# Side-chain swaps in a nanobody designed against a bacterial universal stress protein

The target was a bacterial universal stress protein.

Target sequence: MYKDILLAVDLAHENTQSNAVASAVAFAQQFDARLHLITVVPDFGMSIVGGFFPPDYEKKVLEKAKNDLHSFSGKAIPEGLAVQHIVGHGAAYREILRYAEETKCDLIVMASHRPEVSDHLIGPNTMKVVGHANCSVLVVRS

Starting nanobody, numbered sequentially along the chain: QVQLQESGGGLVQPGGSLRLSCAASGTSSFGDEVGWYRQAPGKERELVASIFDDGDAYYAESVEGRFTISRDNVKNTLYLQMNSLKPEDTAMYYCRDEETDSWGQGTQVTVSS

All structures and binding outcomes described here were computed, and none was measured.

(1) The first candidate changed serine 28 to phenylalanine in CDR1 and glutamate 99 to glutamine in CDR3. In silico, its affinity improved over the starting design, and it became the baseline. The starting nanobody had no reliable binding mode, whereas Gln99 now lay against target Pro42 and hydrogen-bonded to the backbone of target Asp43. Phe28 only grazed target Val49. Removing a negative charge beside that aspartate may have helped, although the swaps were not tested separately.

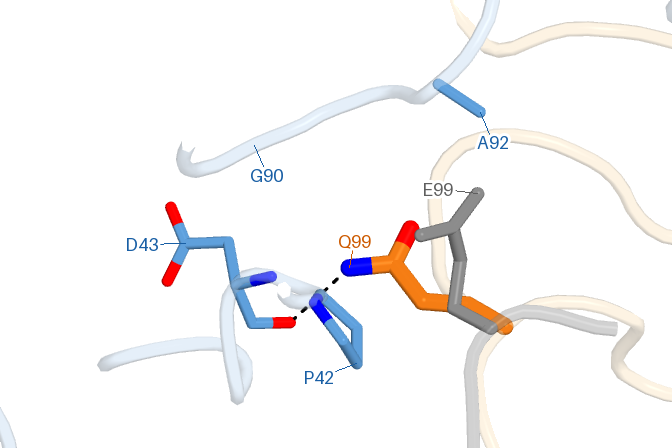
Glutamate 99 to glutamine near target Pro42, Asp43 and Gly90, with the old side chain gray, the new one orange and target residues blue. The close-ups each come from a single predicted structure, whose polar contacts are dashed; the text counts only contacts that most of the models share.

(2) The binder was modified in CDR2 by swapping serine 50 to valine and aspartate 56 to threonine, and its predicted affinity fell. In the baseline, which was kept, Ser50 rested on target Pro124 and Asp56 formed a salt bridge with target Lys128. The candidate could not be placed with confidence, possibly because threonine lacks the charge for that bridge.

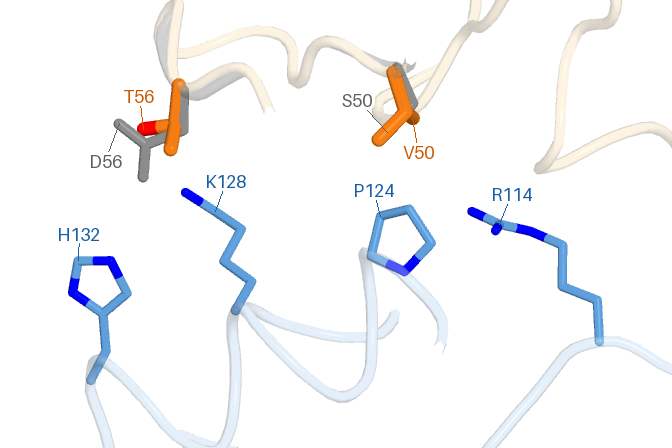
Serine 50 to valine and aspartate 56 to threonine, overlaid on the earlier pose near target Pro124 and Lys128.

(3) Swapping threonine 27 to serine in CDR1 and tyrosine 58 to glycine in CDR2 was predicted to make a much looser binder, so the baseline stood. Thr27 had contacted target Ile48 and Val49, with a hydrogen bond from its backbone to target Ser47. Tyr58 had covered target Pro124, Met127 and Lys128. No dependable complex emerged, and deleting an aromatic side chain seemed a likelier cause than trimming a methyl group.

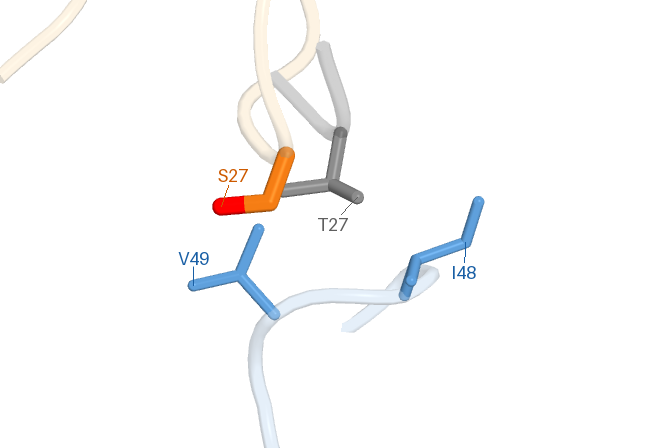
Threonine 27 to serine, overlaid on the earlier pose beside target Ile48 and Val49.

(4) The swap of threonine 100 to arginine in CDR3 was computationally classed as affinity-enhancing and was carried forward. Thr100 had made no consistent contact, but Arg100 hydrogen-bonded to the backbone of target Asp43. Binder Gln99 switched its hydrogen bond from that backbone to the backbone of target Gly90, and binder Asp101 gained a hydrogen bond to target His13. A long, positively charged donor plausibly suited this acidic spot and let neighboring residues find new partners.

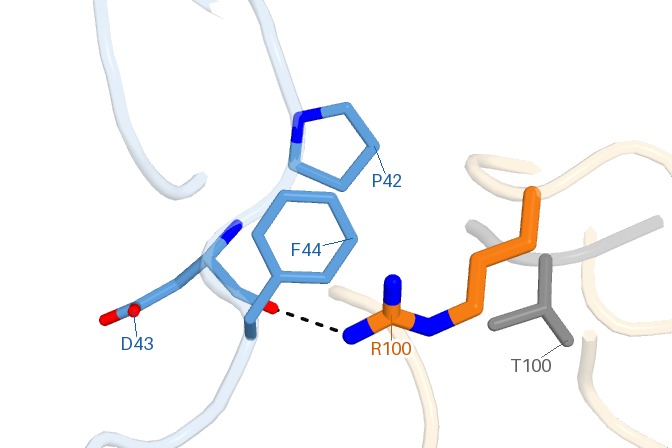
Threonine 100 to arginine, with target Pro42, Asp43 and Phe44.

(5) With tyrosine 58 swapped to phenylalanine in CDR2 and aspartate 101 to threonine in CDR3, modelled affinity declined sharply, and neither swap was kept. Tyr58 had lain against target Pro124 and Met127, while Asp101 had bonded to target His13 despite the like charge of target Glu116 nearby. The candidate had no well-defined pose. Any relief of repulsion was apparently outweighed by losing the hydroxyl, the carboxylate or both.

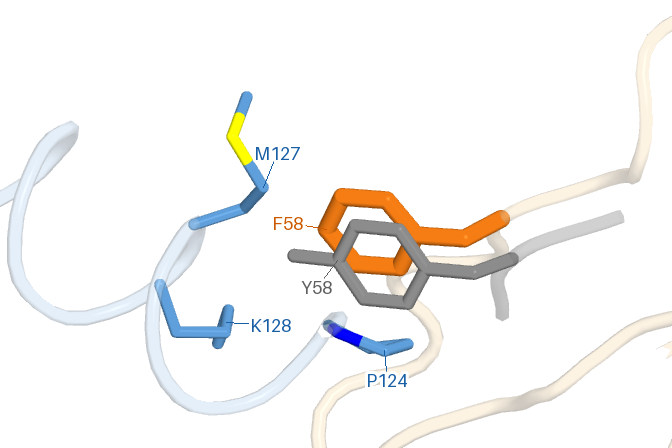
Tyrosine 58 to phenylalanine, with target Pro124, Met127 and Lys128.

(6) CDR2 was altered by changing phenylalanine 52 to tryptophan and aspartate 53 to glutamine, and predicted affinity fell far below the baseline. Binder Phe52 had nestled among target Tyr93, Pro124, Asn125 and Lys128. Asp53 had hydrogen-bonded to that tyrosine and formed a salt bridge with target Arg94. The candidate yielded no credible complex and was dropped. The larger ring may have crowded the site, and a neutral amide could not replace the ion pair.

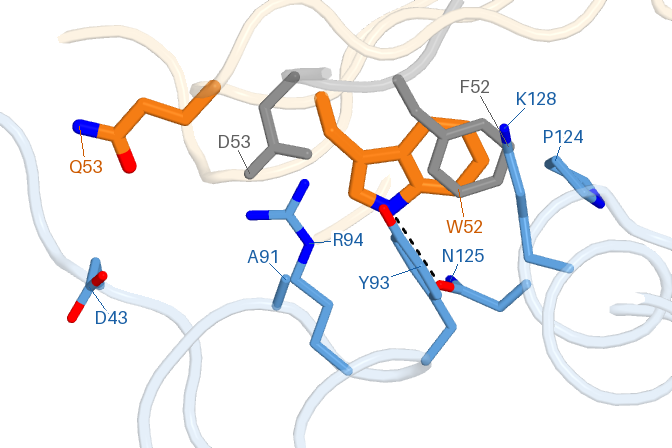
Phenylalanine 52 to tryptophan and aspartate 53 to glutamine, with target Tyr93, Arg94, Pro124 and Lys128.

(7) Changing aspartate 32 to glutamate in CDR1 and arginine 100 to histidine in CDR3 was predicted to loosen binding greatly, leaving the baseline in place. Glu32 kept the aspartate's contact with target Ala91 but traded its hydrogen bond to the target Ala92 backbone for a salt bridge with target Arg94. His100 leaned on target Asp43 and Gly45 without arginine's backbone bond. Binder Leu47 reached target Val117, while binder Phe52 and Asp101 lost target Asn125 and His13, respectively. The new contacts seemingly could not make up for the lost hydrogen bonds.

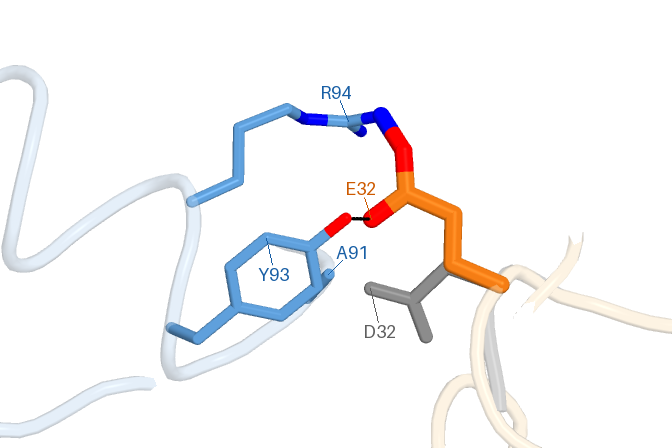
Aspartate 32 to glutamate near target Ala91, Tyr93 and Arg94, with the old binder overlaid on the new pose.

(8) The candidate combining serine 29 to threonine in CDR1 with aspartate 101 to isoleucine in CDR3 was computed to be strongly affinity-reducing and was discarded. Position 29 stayed marginal, brushing target Gly45 and Met46 instead of Phe44. Ile101 merely skimmed target Ala12 and His13. Its inability to hydrogen-bond to that histidine, as aspartate had, was the more plausible cause.

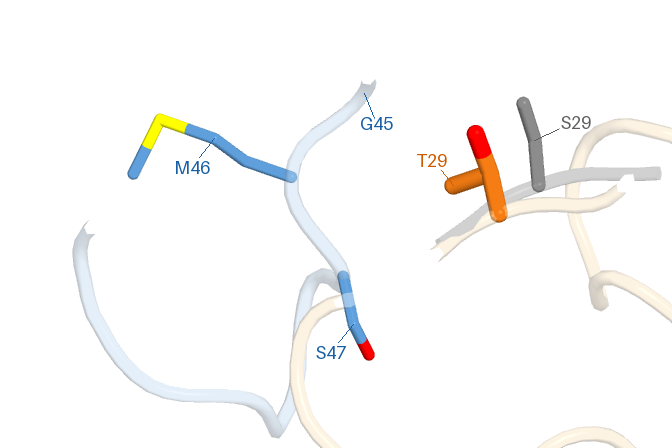
Serine 29 to threonine, with target Gly45, Met46 and Ser47.

(9) In silico, swapping tyrosine 58 to leucine in CDR2 brought a large decline in affinity, and the baseline was retained. Tyrosine had rested on target Pro124 and Met127, and with leucine the binder had no reliable placement. This isolated swap suggested that hydrophobicity was not enough, perhaps because a branched side chain fits against proline less well than a flat ring.

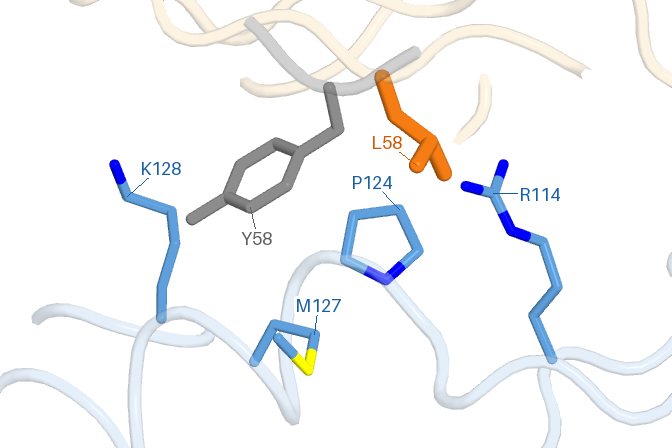
Tyrosine 58 to leucine, with target Pro124, Met127 and Lys128.

(10) CDR3 was modified by swapping glutamine 99 to valine, and computed affinity fell steeply, so glutamine stayed. Valine preserved the contact with target Pro42 but had no side-chain group to hydrogen-bond to the target Gly90 backbone. Binder Asp101 also lost its bond to target His13. A backbone hydrogen bond from Thr27 to target Ser47 and contact between Tyr58 and target Lys128 did not compensate. Position 99 thus appeared to need a polar tip as well as packing.

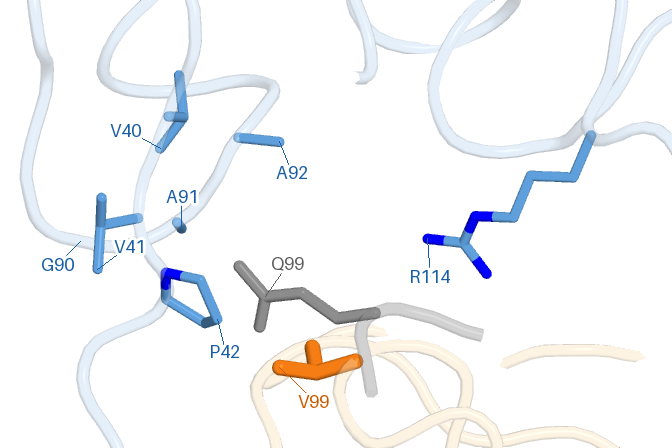
Glutamine 99 to valine, with target Pro42, Gly90 and Ala91.

(11) Swapping serine 29 to glycine in CDR1 and aspartate 53 to tyrosine in CDR2 gave a far looser predicted binder, which was set aside. Gly29 grazed target Ile48 where serine had grazed Phe44. Tyr53 found no lasting partner, forfeiting the aspartate's bonds to target Tyr93 and Arg94, and binder Asp32 released the target Ala92 backbone. These polar losses probably outweighed new packing by binder Phe28, Leu47 and Asp56 on target Tyr57, Arg114 and Lys128, respectively.

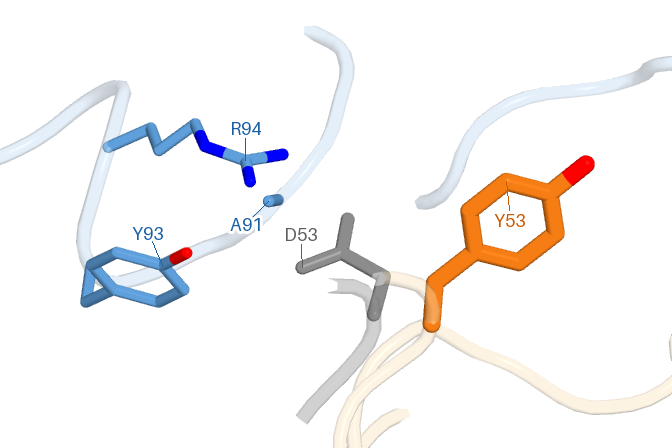
Aspartate 53 to tyrosine, with target Ala91, Tyr93 and Arg94.

(12) The swap of glutamate 98 to glutamine in CDR3 was predicted to be affinity-reducing and was not adopted. Glu98 had formed a salt bridge with target Arg114, which Gln98 hardly contacted. Because the side chains are nearly identical in size, the result pointed to the negative charge as the useful feature.

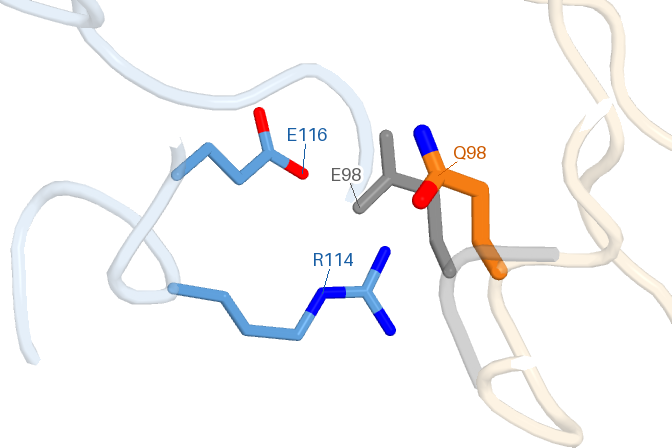
Glutamate 98 to glutamine, with target Arg114 and Glu116.

(13) With aspartate 53 swapped to glutamate in CDR2 and arginine 100 to lysine in CDR3, modelled affinity declined, and the baseline was unchanged. Glu53 kept the salt bridge to target Arg94 but not the hydrogen bond to Tyr93, and Lys100 touched target Asp43 without bonding to its backbone. The pose shifted: binder Asp32 left target Ala92 for Tyr93 and Arg94, and binder Leu47 made a backbone-to-backbone hydrogen bond with target Glu116. Binder Phe52 and Gln99 lost target Asn125 and Pro42, respectively. Conserving charge was apparently insufficient when side-chain geometry changed.

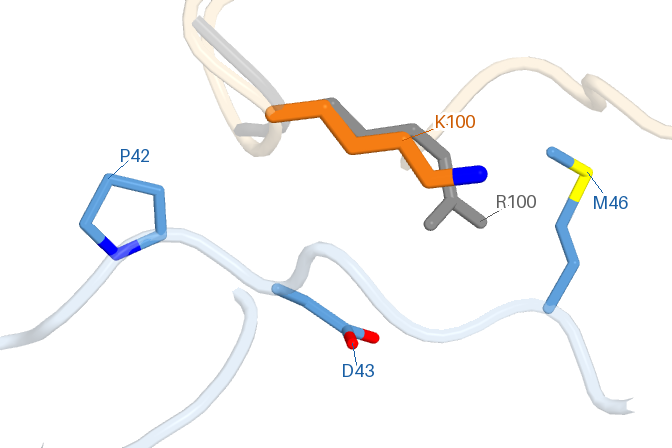
Arginine 100 to lysine near target Pro42, Asp43 and Met46, with the old binder overlaid on the new pose.

(14) The binder was altered in CDR2 by changing phenylalanine 52 to tyrosine and aspartate 54 to glutamate, and its expected affinity dropped greatly. The baseline, which was kept, had Phe52 seated among target Tyr93, Pro124, Asn125 and Lys128, and Asp54 salt-bridged to that lysine. No convincing pose was found for the candidate. The added hydroxyl may have fitted poorly, or the longer acid may have misplaced its charge.

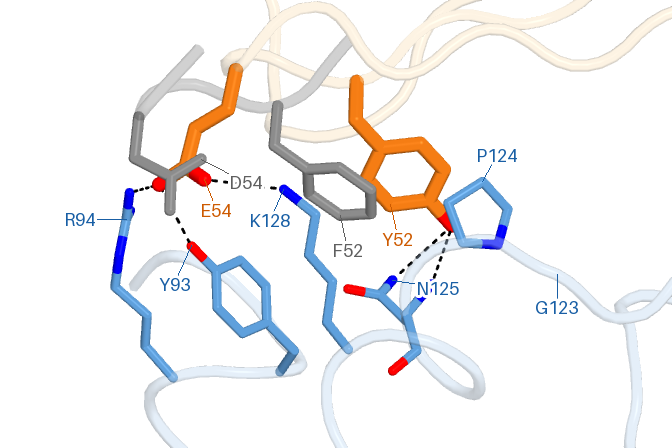
Phenylalanine 52 to tyrosine and aspartate 54 to glutamate, with target Tyr93, Pro124, Asn125 and Lys128.

(15) Changing tyrosine 58 to lysine in CDR2 was predicted to make a much looser binder, and tyrosine was retained. Without the ring that had covered target Pro124 and Met127, the binding mode was uncertain. A flexible cation was presumably a poor match for this nonpolar patch, particularly beside target Lys128.

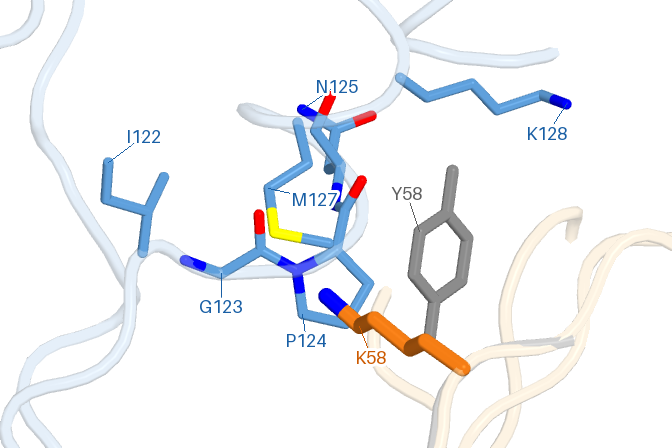
Tyrosine 58 to lysine, overlaid on the earlier pose near target Pro124, Met127 and Lys128.

(16) The candidate pairing phenylalanine 52 to tyrosine in CDR2 with aspartate 101 to glutamate in CDR3 was computationally classed as strongly affinity-reducing and was rejected. It had no trustworthy pose, so neither the packing around target Pro124 nor the hydrogen bond to target His13 could be followed. Together with candidate 14, this cast suspicion on tyrosine at position 52, though an aspartate had also been lengthened each time.

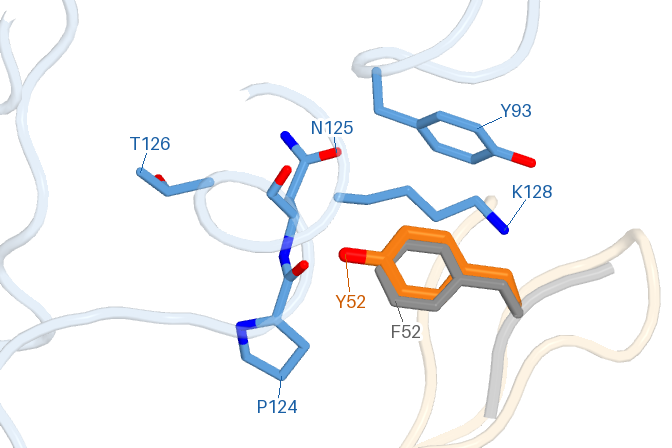
Phenylalanine 52 to tyrosine, with target Tyr93, Pro124, Asn125 and Lys128.

(17) With threonine 27 swapped to asparagine in CDR1 and phenylalanine 52 to methionine in CDR2, affinity improved in silico, and both swaps entered the baseline. Thr27 had contacted target Phe53, and Asn27 also reached the target's own Phe52. Binder Met52 kept the ring's contacts with target Tyr93, Pro124, Asn125 and Lys128. Binder Asp32 gained a hydrogen bond to target Asn125, while Glu33 and Asp53 settled against target Pro124 and Tyr93. Binder Leu47 lost target Pro124, and Tyr58 lost target Met127. Flexible methionine may have allowed a closer fit, but its contribution was not separated from that of Asn27.

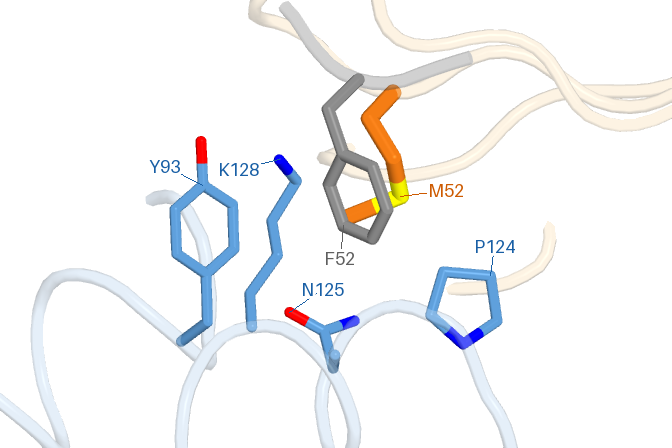
Phenylalanine 52 to methionine, with target Tyr93, Pro124, Asn125 and Lys128.

Candidate 17 was the best design overall, with a confidently modelled interface and far better predicted binding than the start. It had accumulated Asn27, Phe28, Met52, Gln99 and Arg100.

Final nanobody: QVQLQESGGGLVQPGGSLRLSCAASGNFSFGDEVGWYRQAPGKERELVASIMDDGDAYYAESVEGRFTISRDNVKNTLYLQMNSLKPEDTAMYYCRDEQRDSWGQGTQVTVSS

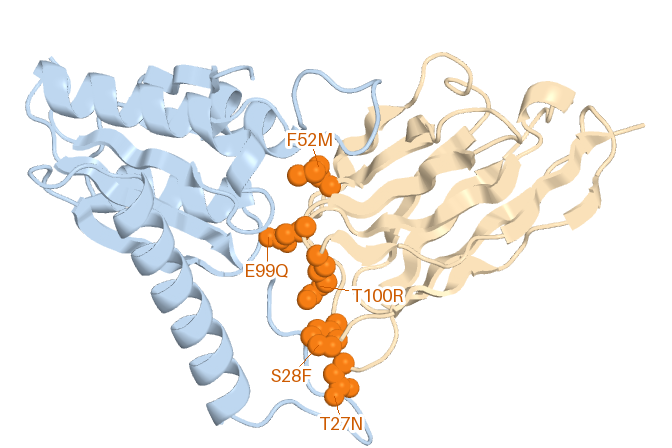
The final complex, with the target pale blue, the binder pale orange and side chains that differ from the start as orange spheres.

The predictions favored a CDR2 that combined nonpolar packing around target Pro124 with acids facing the target's basic residues. This meant methionine or phenylalanine at binder position 52, tyrosine at 58, aspartate at 53 for target Tyr93 and Arg94, and aspartates at 54 and 56 for target Lys128. In CDR3 they favored long hydrogen-bond donors, Gln99 and Arg100, reaching the target backbone at Gly90 and Asp43, and an acid at 98, which had paired with target Arg114 in an earlier baseline. In CDR1, Asp32 bonded to target Ala92 and Asn125, while Asn27 and Phe28 lay against target Phe53. Binder Arg96 added a salt bridge to target Glu116, and framework Tyr37 covered target Val117.

The clearest swaps to avoid, each predicted to weaken binding on its own, were leucine or lysine at 58, glutamine at 98 and valine at 99. Paired swaps argued less directly against larger aromatics at 52, glycine or phenylalanine at 58, histidine or lysine at 100, and replacing the aspartates at 32, 53, 54, 56 or 101. Even swaps that conserved charge fared poorly, suggesting that side-chain length and hydrogen-bond geometry mattered alongside charge on this surface.